# Substitutions in a minibinder against a MarR family regulator

The target is a MarR family transcriptional regulator from Bacteroidota, possibly just one domain of the full protein.

Target sequence: MNFEKNIGRYIGRLNYLGLKRMNELLTEAGANITADQFRLLTHLWKQDGIPQNQLALHLGRDRAGVTRMVDILENQHIITRIADTNDRRINLIYLTKTGKELETKAAECAQKYLNEMMEDFSEDEKIQFSSLLQRAVTSLKKQR

The binder is an 80-residue miniprotein.

Starting binder sequence: MISENVRVKLLKNDPDAPNPNLAVLNFEDARTGERLYSLVLEEEEAERLLRDLRDDIEAISRHDVFPPEVVERILRAARR

In silico complex, binder last:
Amino acid sequence: MNFEKNIGRYIGRLNYLGLKRMNELLTEAGANITADQFRLLTHLWKQDGIPQNQLALHLGRDRAGVTRMVDILENQHIITRIADTNDRRINLIYLTKTGKELETKAAECAQKYLNEMMEDFSEDEKIQFSSLLQRAVTSLKKQR
Amino acid sequence: MISENVRVKLLKNDPDAPNPNLAVLNFEDARTGERLYSLVLEEEEAERLLRDLRDDIEAISRHDVFPPEVVERILRAARR
């Protein structure tokens, strides 16, 4: 099978299957969030107080879709929106105590997913896979 | 500011927001601007907590809303 011909297909399938599996793991753990919401929350667990429009940019998602996720998470008391004091048109997204505490359970789900995905990898293969993925991402971020 | 090295900002919400009574306390390293912690509270609680910490930063250890590792991080920054 031609390697270059298939790499794009496998990238797409890995993303699809990974989201599907993460949804299953999050549900089984009782985390009450989806894999897409998990991806949004990863940016906030790093540092909250991010403008809502910048969350859309980080996720590569349309603003309406991000707004719907933010509405759901706020209704669940996982996050809250605070208007920026310098520009009230900007909403800053903060984690509540519940949202901060959710990170441990969600990280355990993510670790379980990664372990399943790489179950048949040697340690050298895991290192190489991680290195090559990071290099590919770095190459796509390089633009003028 | 609650010390030379730690700044705390109180962010009150818009009256028209979904949760108008919630506020945020942002703890920042005053030298670098880096976020040390953020805390979402009811506005009155946030104001009381801010007053307590402005009077004495060591009071942070008496408030259960902070994880122990956060208390340590903030006090380490404050004592530098």

The target site centres on strand residues Thr80, Arg81, Ile82, Ala83 and Tyr94. Around them lie Gln47, Asp48, Thr85, Arg88 and Thr96 in loops, and Glu74, Asn75 and Lys100 in helices.

All structures and effects described here come from computation, not from experiment. Each mutant is compared with the baseline, the best design so far.

## D14S/L39F

Q: Binder Asp14, in a loop, forms a salt bridge with target Arg88, while Leu39 on strand 3 only grazes target Lys100. What does D14S/L39F do?

A: Predicted affinity falls, and the mutant has no reliable binding pose. Serine cannot form the salt bridge and phenylalanine adds bulk, but their effects cannot be separated. The starting design remains the baseline.

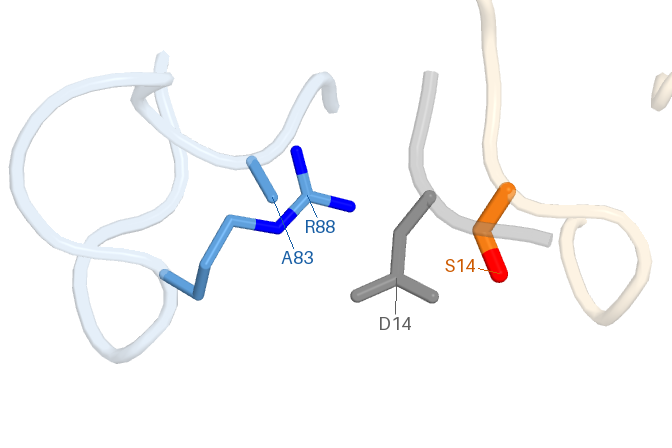
D14S near target Ala83 and Arg88, with the old side chain gray, the new one orange and target residues blue. Dashes in these pictures mark polar contacts in a single prediction; the text goes by what most predictions agree on, which may be fewer bonds.

## N13V/V24F

Q: The binder's loop residue Asn13 hydrogen-bonds to the backbone of target Arg81 and Ala83 and packs against Ile82. Binder Val24, on strand 2, rests on target Ile82 and Tyr94. How does N13V/V24F fare?

A: It is predicted to be highly damaging, with no dependable pose. Valine's side chain cannot hydrogen-bond, and phenylalanine may be too large for position 24.

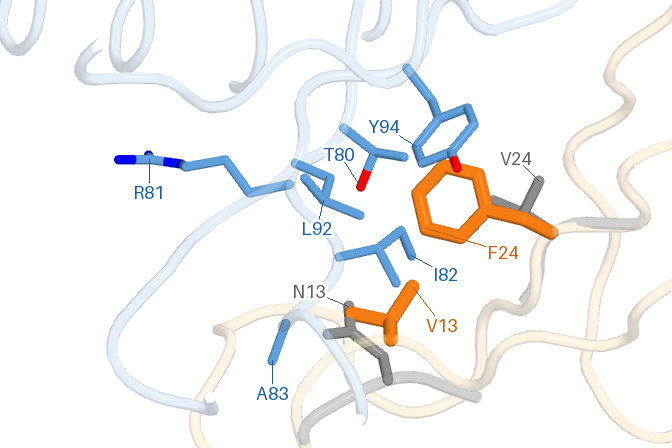
N13V/V24F laid onto the baseline pose, near target Arg81, Ile82, Ala83 and Tyr94.

## L11Y/V40I

Q: Binder Leu11 on strand 1 packs against target Tyr94, and Val40 on strand 3 against target Thr80 and Thr96. What follows from L11Y/V40I?

A: Predicted affinity falls sharply, and the binder cannot be placed with confidence. Both side chains grow, so either might crowd the target's strands.

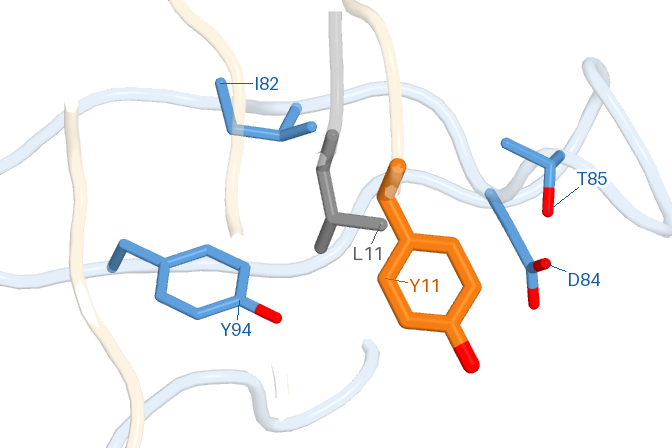
L11Y near target Ile82, Asp84, Thr85 and Tyr94.

## K12Y/Y37G

Q: Binder Lys12 on strand 1 brushes target Ile82, and Tyr37 on strand 3 lies against target Lys100. What is the effect of K12Y/Y37G?

A: The pair is predicted to be very damaging and yields no trustworthy pose. Glycine removes the ring that meets Lys100 and may loosen the strand, though Tyr12 could contribute too.

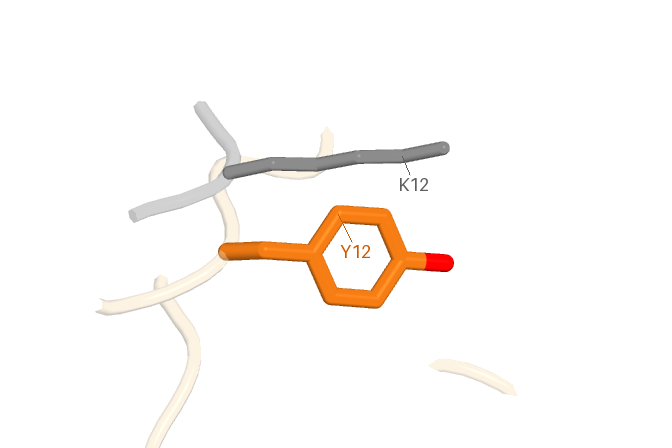
K12Y, with no target residue close enough to be drawn.

## L11M/N26V

Q: Binder Leu11 and Asn26, the latter on strand 2, both pack against target Tyr94, and Asn26 also hydrogen-bonds to it. What happens with L11M/N26V?

A: Predicted affinity rises, and this mutant becomes the baseline. Met11 reaches target Ile82 as well as Tyr94, while Val26 keeps the packing without the hydrogen bond. Flexible methionine and strand-favouring valine plausibly suit this greasy patch, although neither is tested alone.

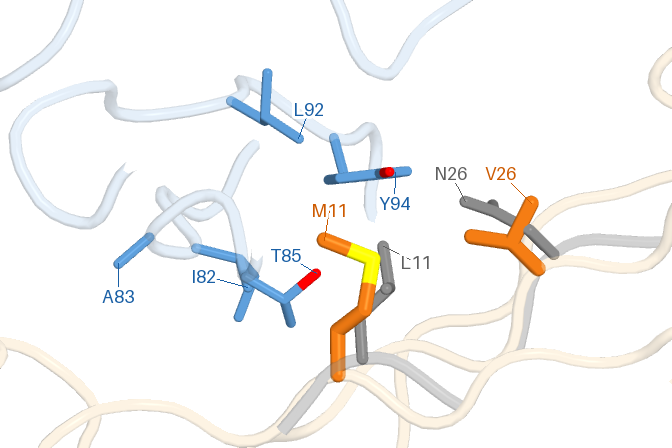
L11M/N26V near target Ile82, Thr85, Leu92 and Tyr94.

## L22A/R35K

Q: Binder Leu22 on strand 2 lightly touches target Thr80 and Ile82. The binder's loop residue Arg35 packs on target Gln47 and holds Asp48 through a salt bridge and a backbone hydrogen bond. What does L22A/R35K do?

A: Predicted affinity falls steeply, leaving no reliable pose. Lysine keeps the charge but may not reproduce arginine's several contacts, and alanine offers less packing surface.

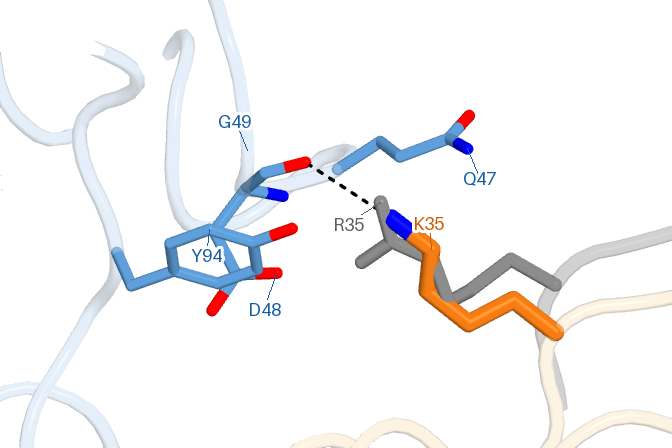
R35K near target Gln47, Asp48, Gly49 and Tyr94.

## R35E/S38F

Q: Binder Arg35 pairs with target Asp48. Binder Ser38, on strand 3, hydrogen-bonds to target Asp48 and Lys100, packs on Tyr94 and makes a backbone hydrogen bond to Lys100. How does R35E/S38F compare?

A: It is predicted to be severely damaging, and no convincing pose emerges. Glutamate probably repels Asp48, while phenylalanine puts a large ring where a small hydroxyl fitted.

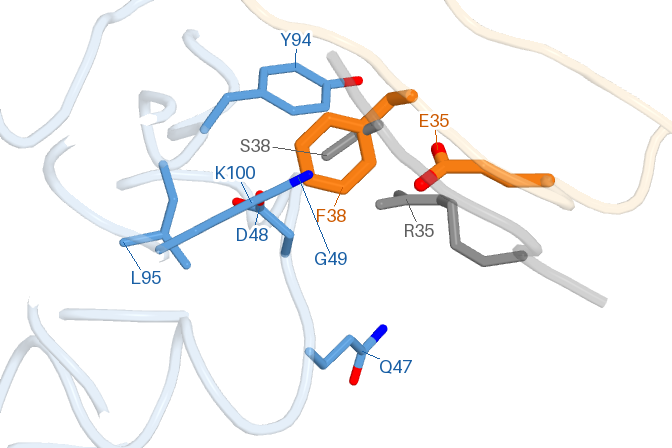
R35E/S38F near target Gln47, Asp48, Tyr94 and Lys100.

## P18K

Q: Binder Pro18, in a loop, rests against Glu74 on a target helix. What comes of P18K?

A: This substitution is predicted to be advantageous and joins the baseline. Lys18 still packs on Glu74 and adds a hydrogen bond to target Asn75. Elsewhere, binder Met11 gains packing on target Thr85, and Leu22 on Thr80. Lysine's reach and charge likely suit this acidic helix, despite the positive target Arg81 nearby.

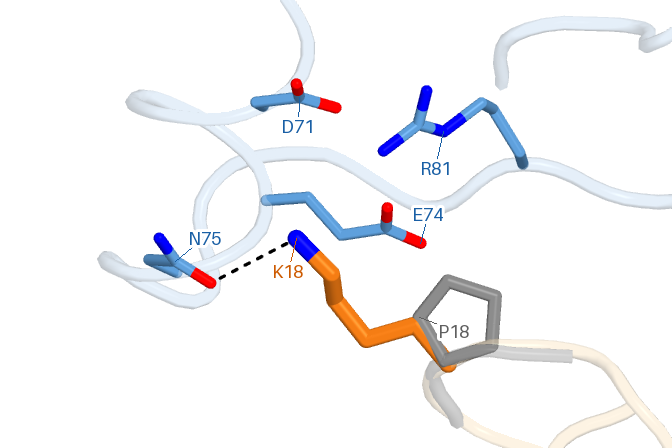
P18K near target Asp71, Glu74, Asn75 and Arg81.

## N13D/R35Q

Q: Binder Asn13 now bonds to the backbone of target Arg81 and packs on Ile82, while Arg35 engages target Gln47 and Asp48. What is predicted for N13D/R35Q?

A: Predicted affinity falls. Asp13 keeps only the packing, and Gln35 makes a hydrogen bond to Asp48 but no salt bridge. Binder Met11, Asn19 and Leu22 also lose contacts with target Thr85, Glu74 and Thr80, respectively. Weaker polar anchoring may let the binder shift.

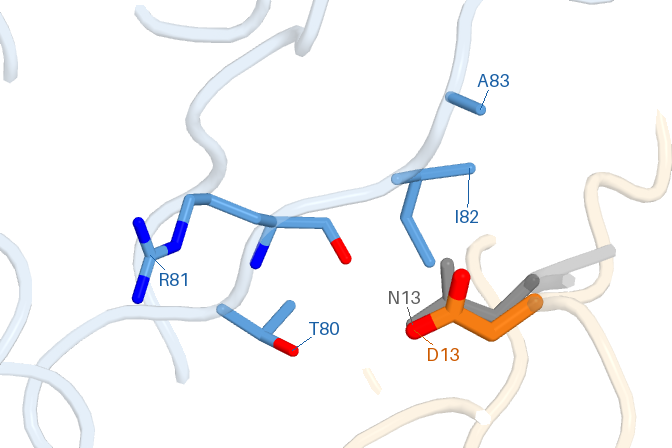
N13D near target Thr80, Arg81, Ile82 and Ala83.

## N19A/L39Y

Q: The binder's loop residue Asn19 hydrogen-bonds to target Glu74, and Leu39 skims target Lys100. What does N19A/L39Y do?

A: The mutant is predicted to be damaging. Ala19 merely grazes target Thr80, and Tyr39 finds no stable partner. Binder Val40 trades target Thr96 for Tyr94, and Met11 leaves Ile82. The missing bond to Glu74 is a plausible cause, though not an isolated one.

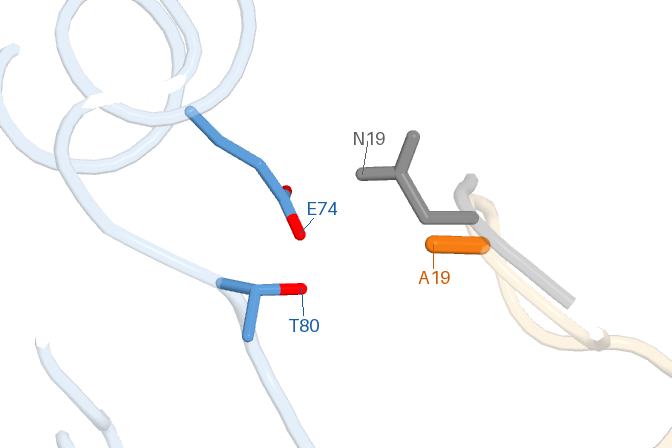
N19A near target Glu74 and Thr80.

## N13D

Q: Binder Asn13 contacts the backbone of target Arg81 and rests on Ile82. What does N13D do alone?

A: Predicted affinity falls sharply. Asp13 stays on Ile82 but loses the hydrogen bond, and binder Leu22 comes off target Thr80. Aspartate has asparagine's shape without its donor group, which likely matters beside a backbone carbonyl. The contacts do not explain why it fares worse alone than with R35Q.

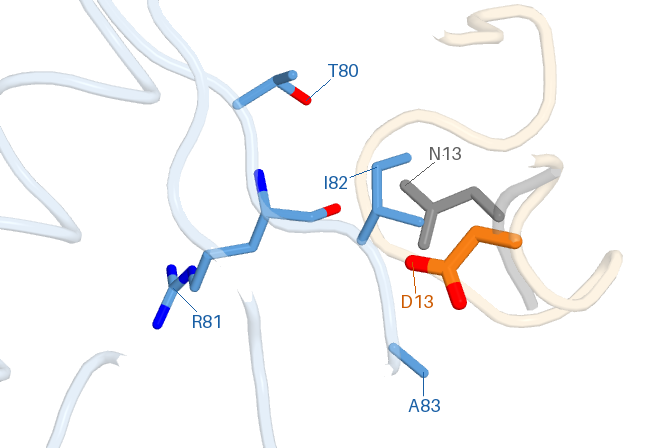
N13D beside target Thr80, Arg81, Ile82 and Ala83.

## K12E/Y37N

Q: Binder Lys12 has only marginal contact with target Ile82 and Arg88, and Tyr37 packs on target Lys100. How does K12E/Y37N fare?

A: A large fall in affinity is predicted. Glu12 grazes Ile82 and Ala83, Asn37 hydrogen-bonds to Lys100, and binder Met11 loses target Thr85. A hydrogen bond may be a poor replacement for a ring lying along lysine's carbon chain, but the charge reversal at position 12 could also matter.

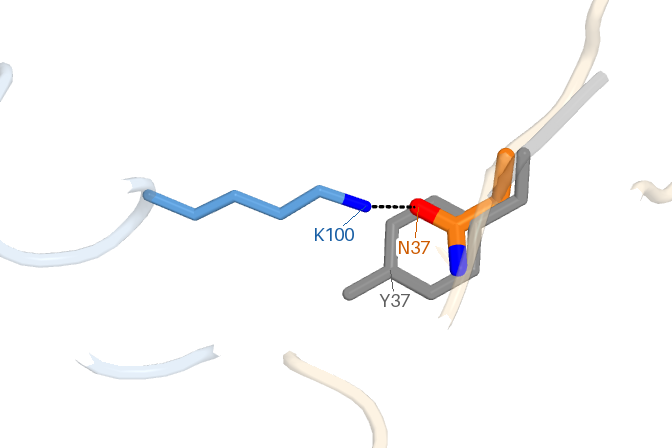
Y37N near target Lys100.

## R35Y/Y37H

Q: Binder Arg35 holds target Gln47 and Asp48, while Tyr37 leans on target Lys100. What follows from R35Y/Y37H?

A: The combination is predicted to be strongly damaging, with no credible pose. Tyrosine cannot form a salt bridge with Asp48, and histidine's smaller, more polar ring may cover Lys100 less well.

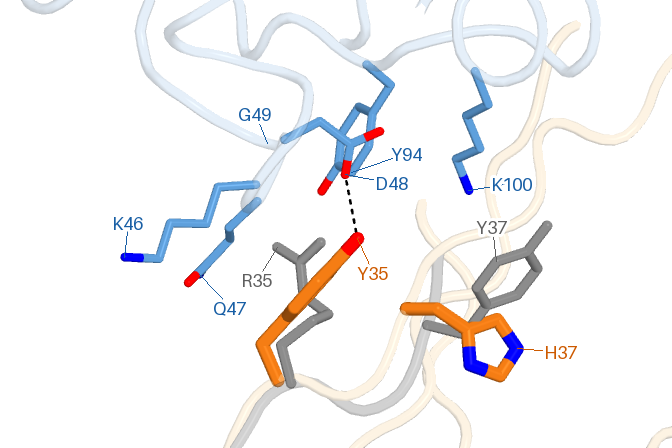
R35Y/Y37H near target Gln47, Asp48, Tyr94 and Lys100.

## N19H/L22Q

Q: Binder Asn19 bonds to target Glu74, and Leu22 packs against target Thr80. What is the effect of N19H/L22Q?

A: Predicted affinity falls a long way, and the pose becomes uncertain. Histidine may not match asparagine's bonding geometry, and glutamine makes a nonpolar contact polar.

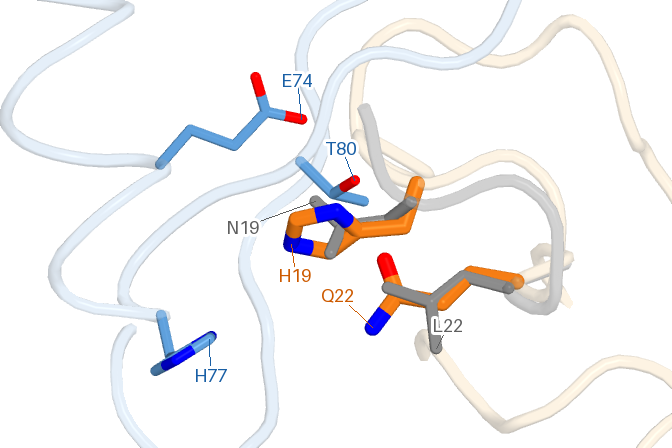
N19H/L22Q laid onto the baseline pose, near target Glu74, His77 and Thr80.

## D14T/V24A

Q: In this baseline, binder Asp14 only brushes target Ala83 and Arg88, while Val24 packs on target Ile82 and Tyr94. What happens with D14T/V24A?

A: Predicted affinity rises, making this the new baseline. Thr14 remains peripheral, and Ala24 packs only on Tyr94. Binder Val40 moves from target Thr96 to Tyr94, Met11 leaves Ile82, and Ser38 loses its side-chain bond to Lys100. These contacts do not readily explain the gain. A smaller residue at position 24 may let the strands settle better, but Thr14 could share the credit.

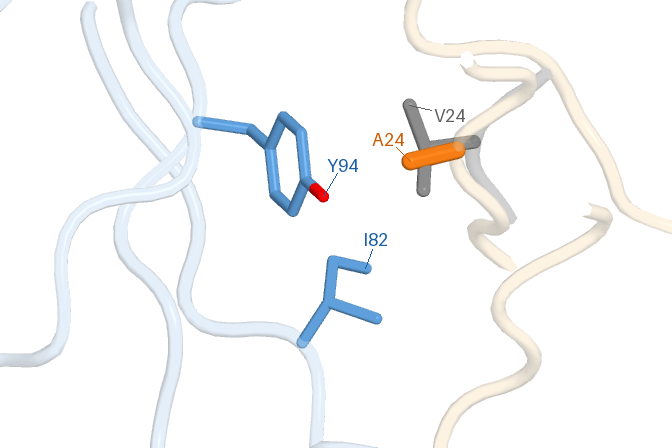
V24A near target Ile82 and Tyr94.

## N13D/R35Q

Q: Binder Asn13 now bonds to the backbone of both target Arg81 and Ala83 and packs on Ile82, and Arg35 still grips target Gln47 and Asp48. What does N13D/R35Q do in this setting?

A: It is predicted to be highly damaging. Asp13 keeps Ile82 and the Ala83 bond but loses Arg81, and Gln35 retains only a bond to the Asp48 backbone. As before, losing the Arg81 bond is a likely cause, perhaps along with the salt bridge.

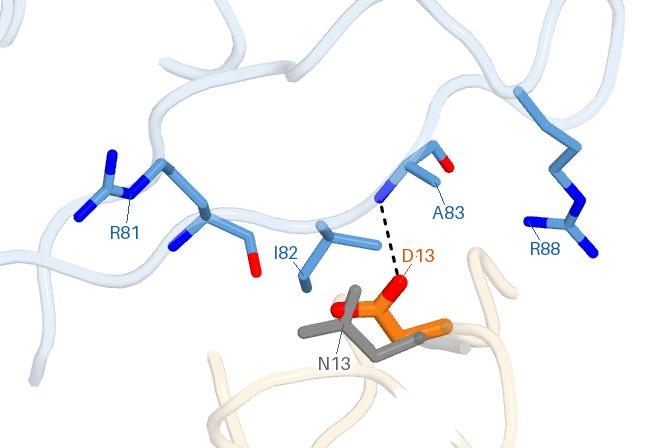
N13D near target Arg81, Ile82, Ala83 and Arg88.

## What the predictions favor

The best design carries L11M, D14T, P18K, V24A and N26V. Its interface is modelled with confidence, and its predicted affinity is far above that of the starting design.

Final binder sequence: MISENVRVKLMKNTPDAKNPNLAALVFEDARTGERLYSLVLEEEEAERLLRDLRDDIEAISRHDVFPPEVVERILRAARR

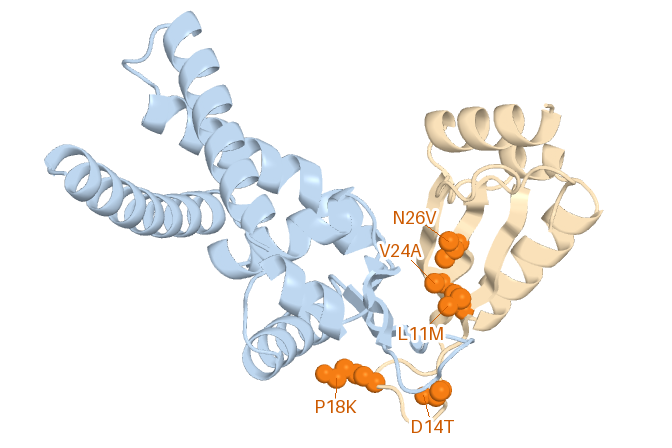
The final complex, with the target pale blue, the binder pale orange and the side chains that differ from the start as orange spheres.

The predictions favor compact side chains against target Tyr94, namely binder Ala24, Val26, Ser38 and Val40. Leu22 and Val40 cover target Thr80, and flexible Met11 ends up against target Asp84 and Thr85.

Polar contacts surround this patch. Binder Asn13 bonds to the backbone of target Arg81 and Ala83, while Arg35 and Ser38 hold target Asp48. Lys18 and Asn19 meet the helix at target Glu74 and Asn75, with Asn19 also bonding to Thr80. Binder position 14 does not appear to need a charge.

The clearest thing to avoid is aspartate at binder position 13. The predictions also disfavor large rings at positions 11, 24, 38 and 39, and replacing Asn19, Leu22, Arg35 or Tyr37, though these warnings rest on paired substitutions and are less certain.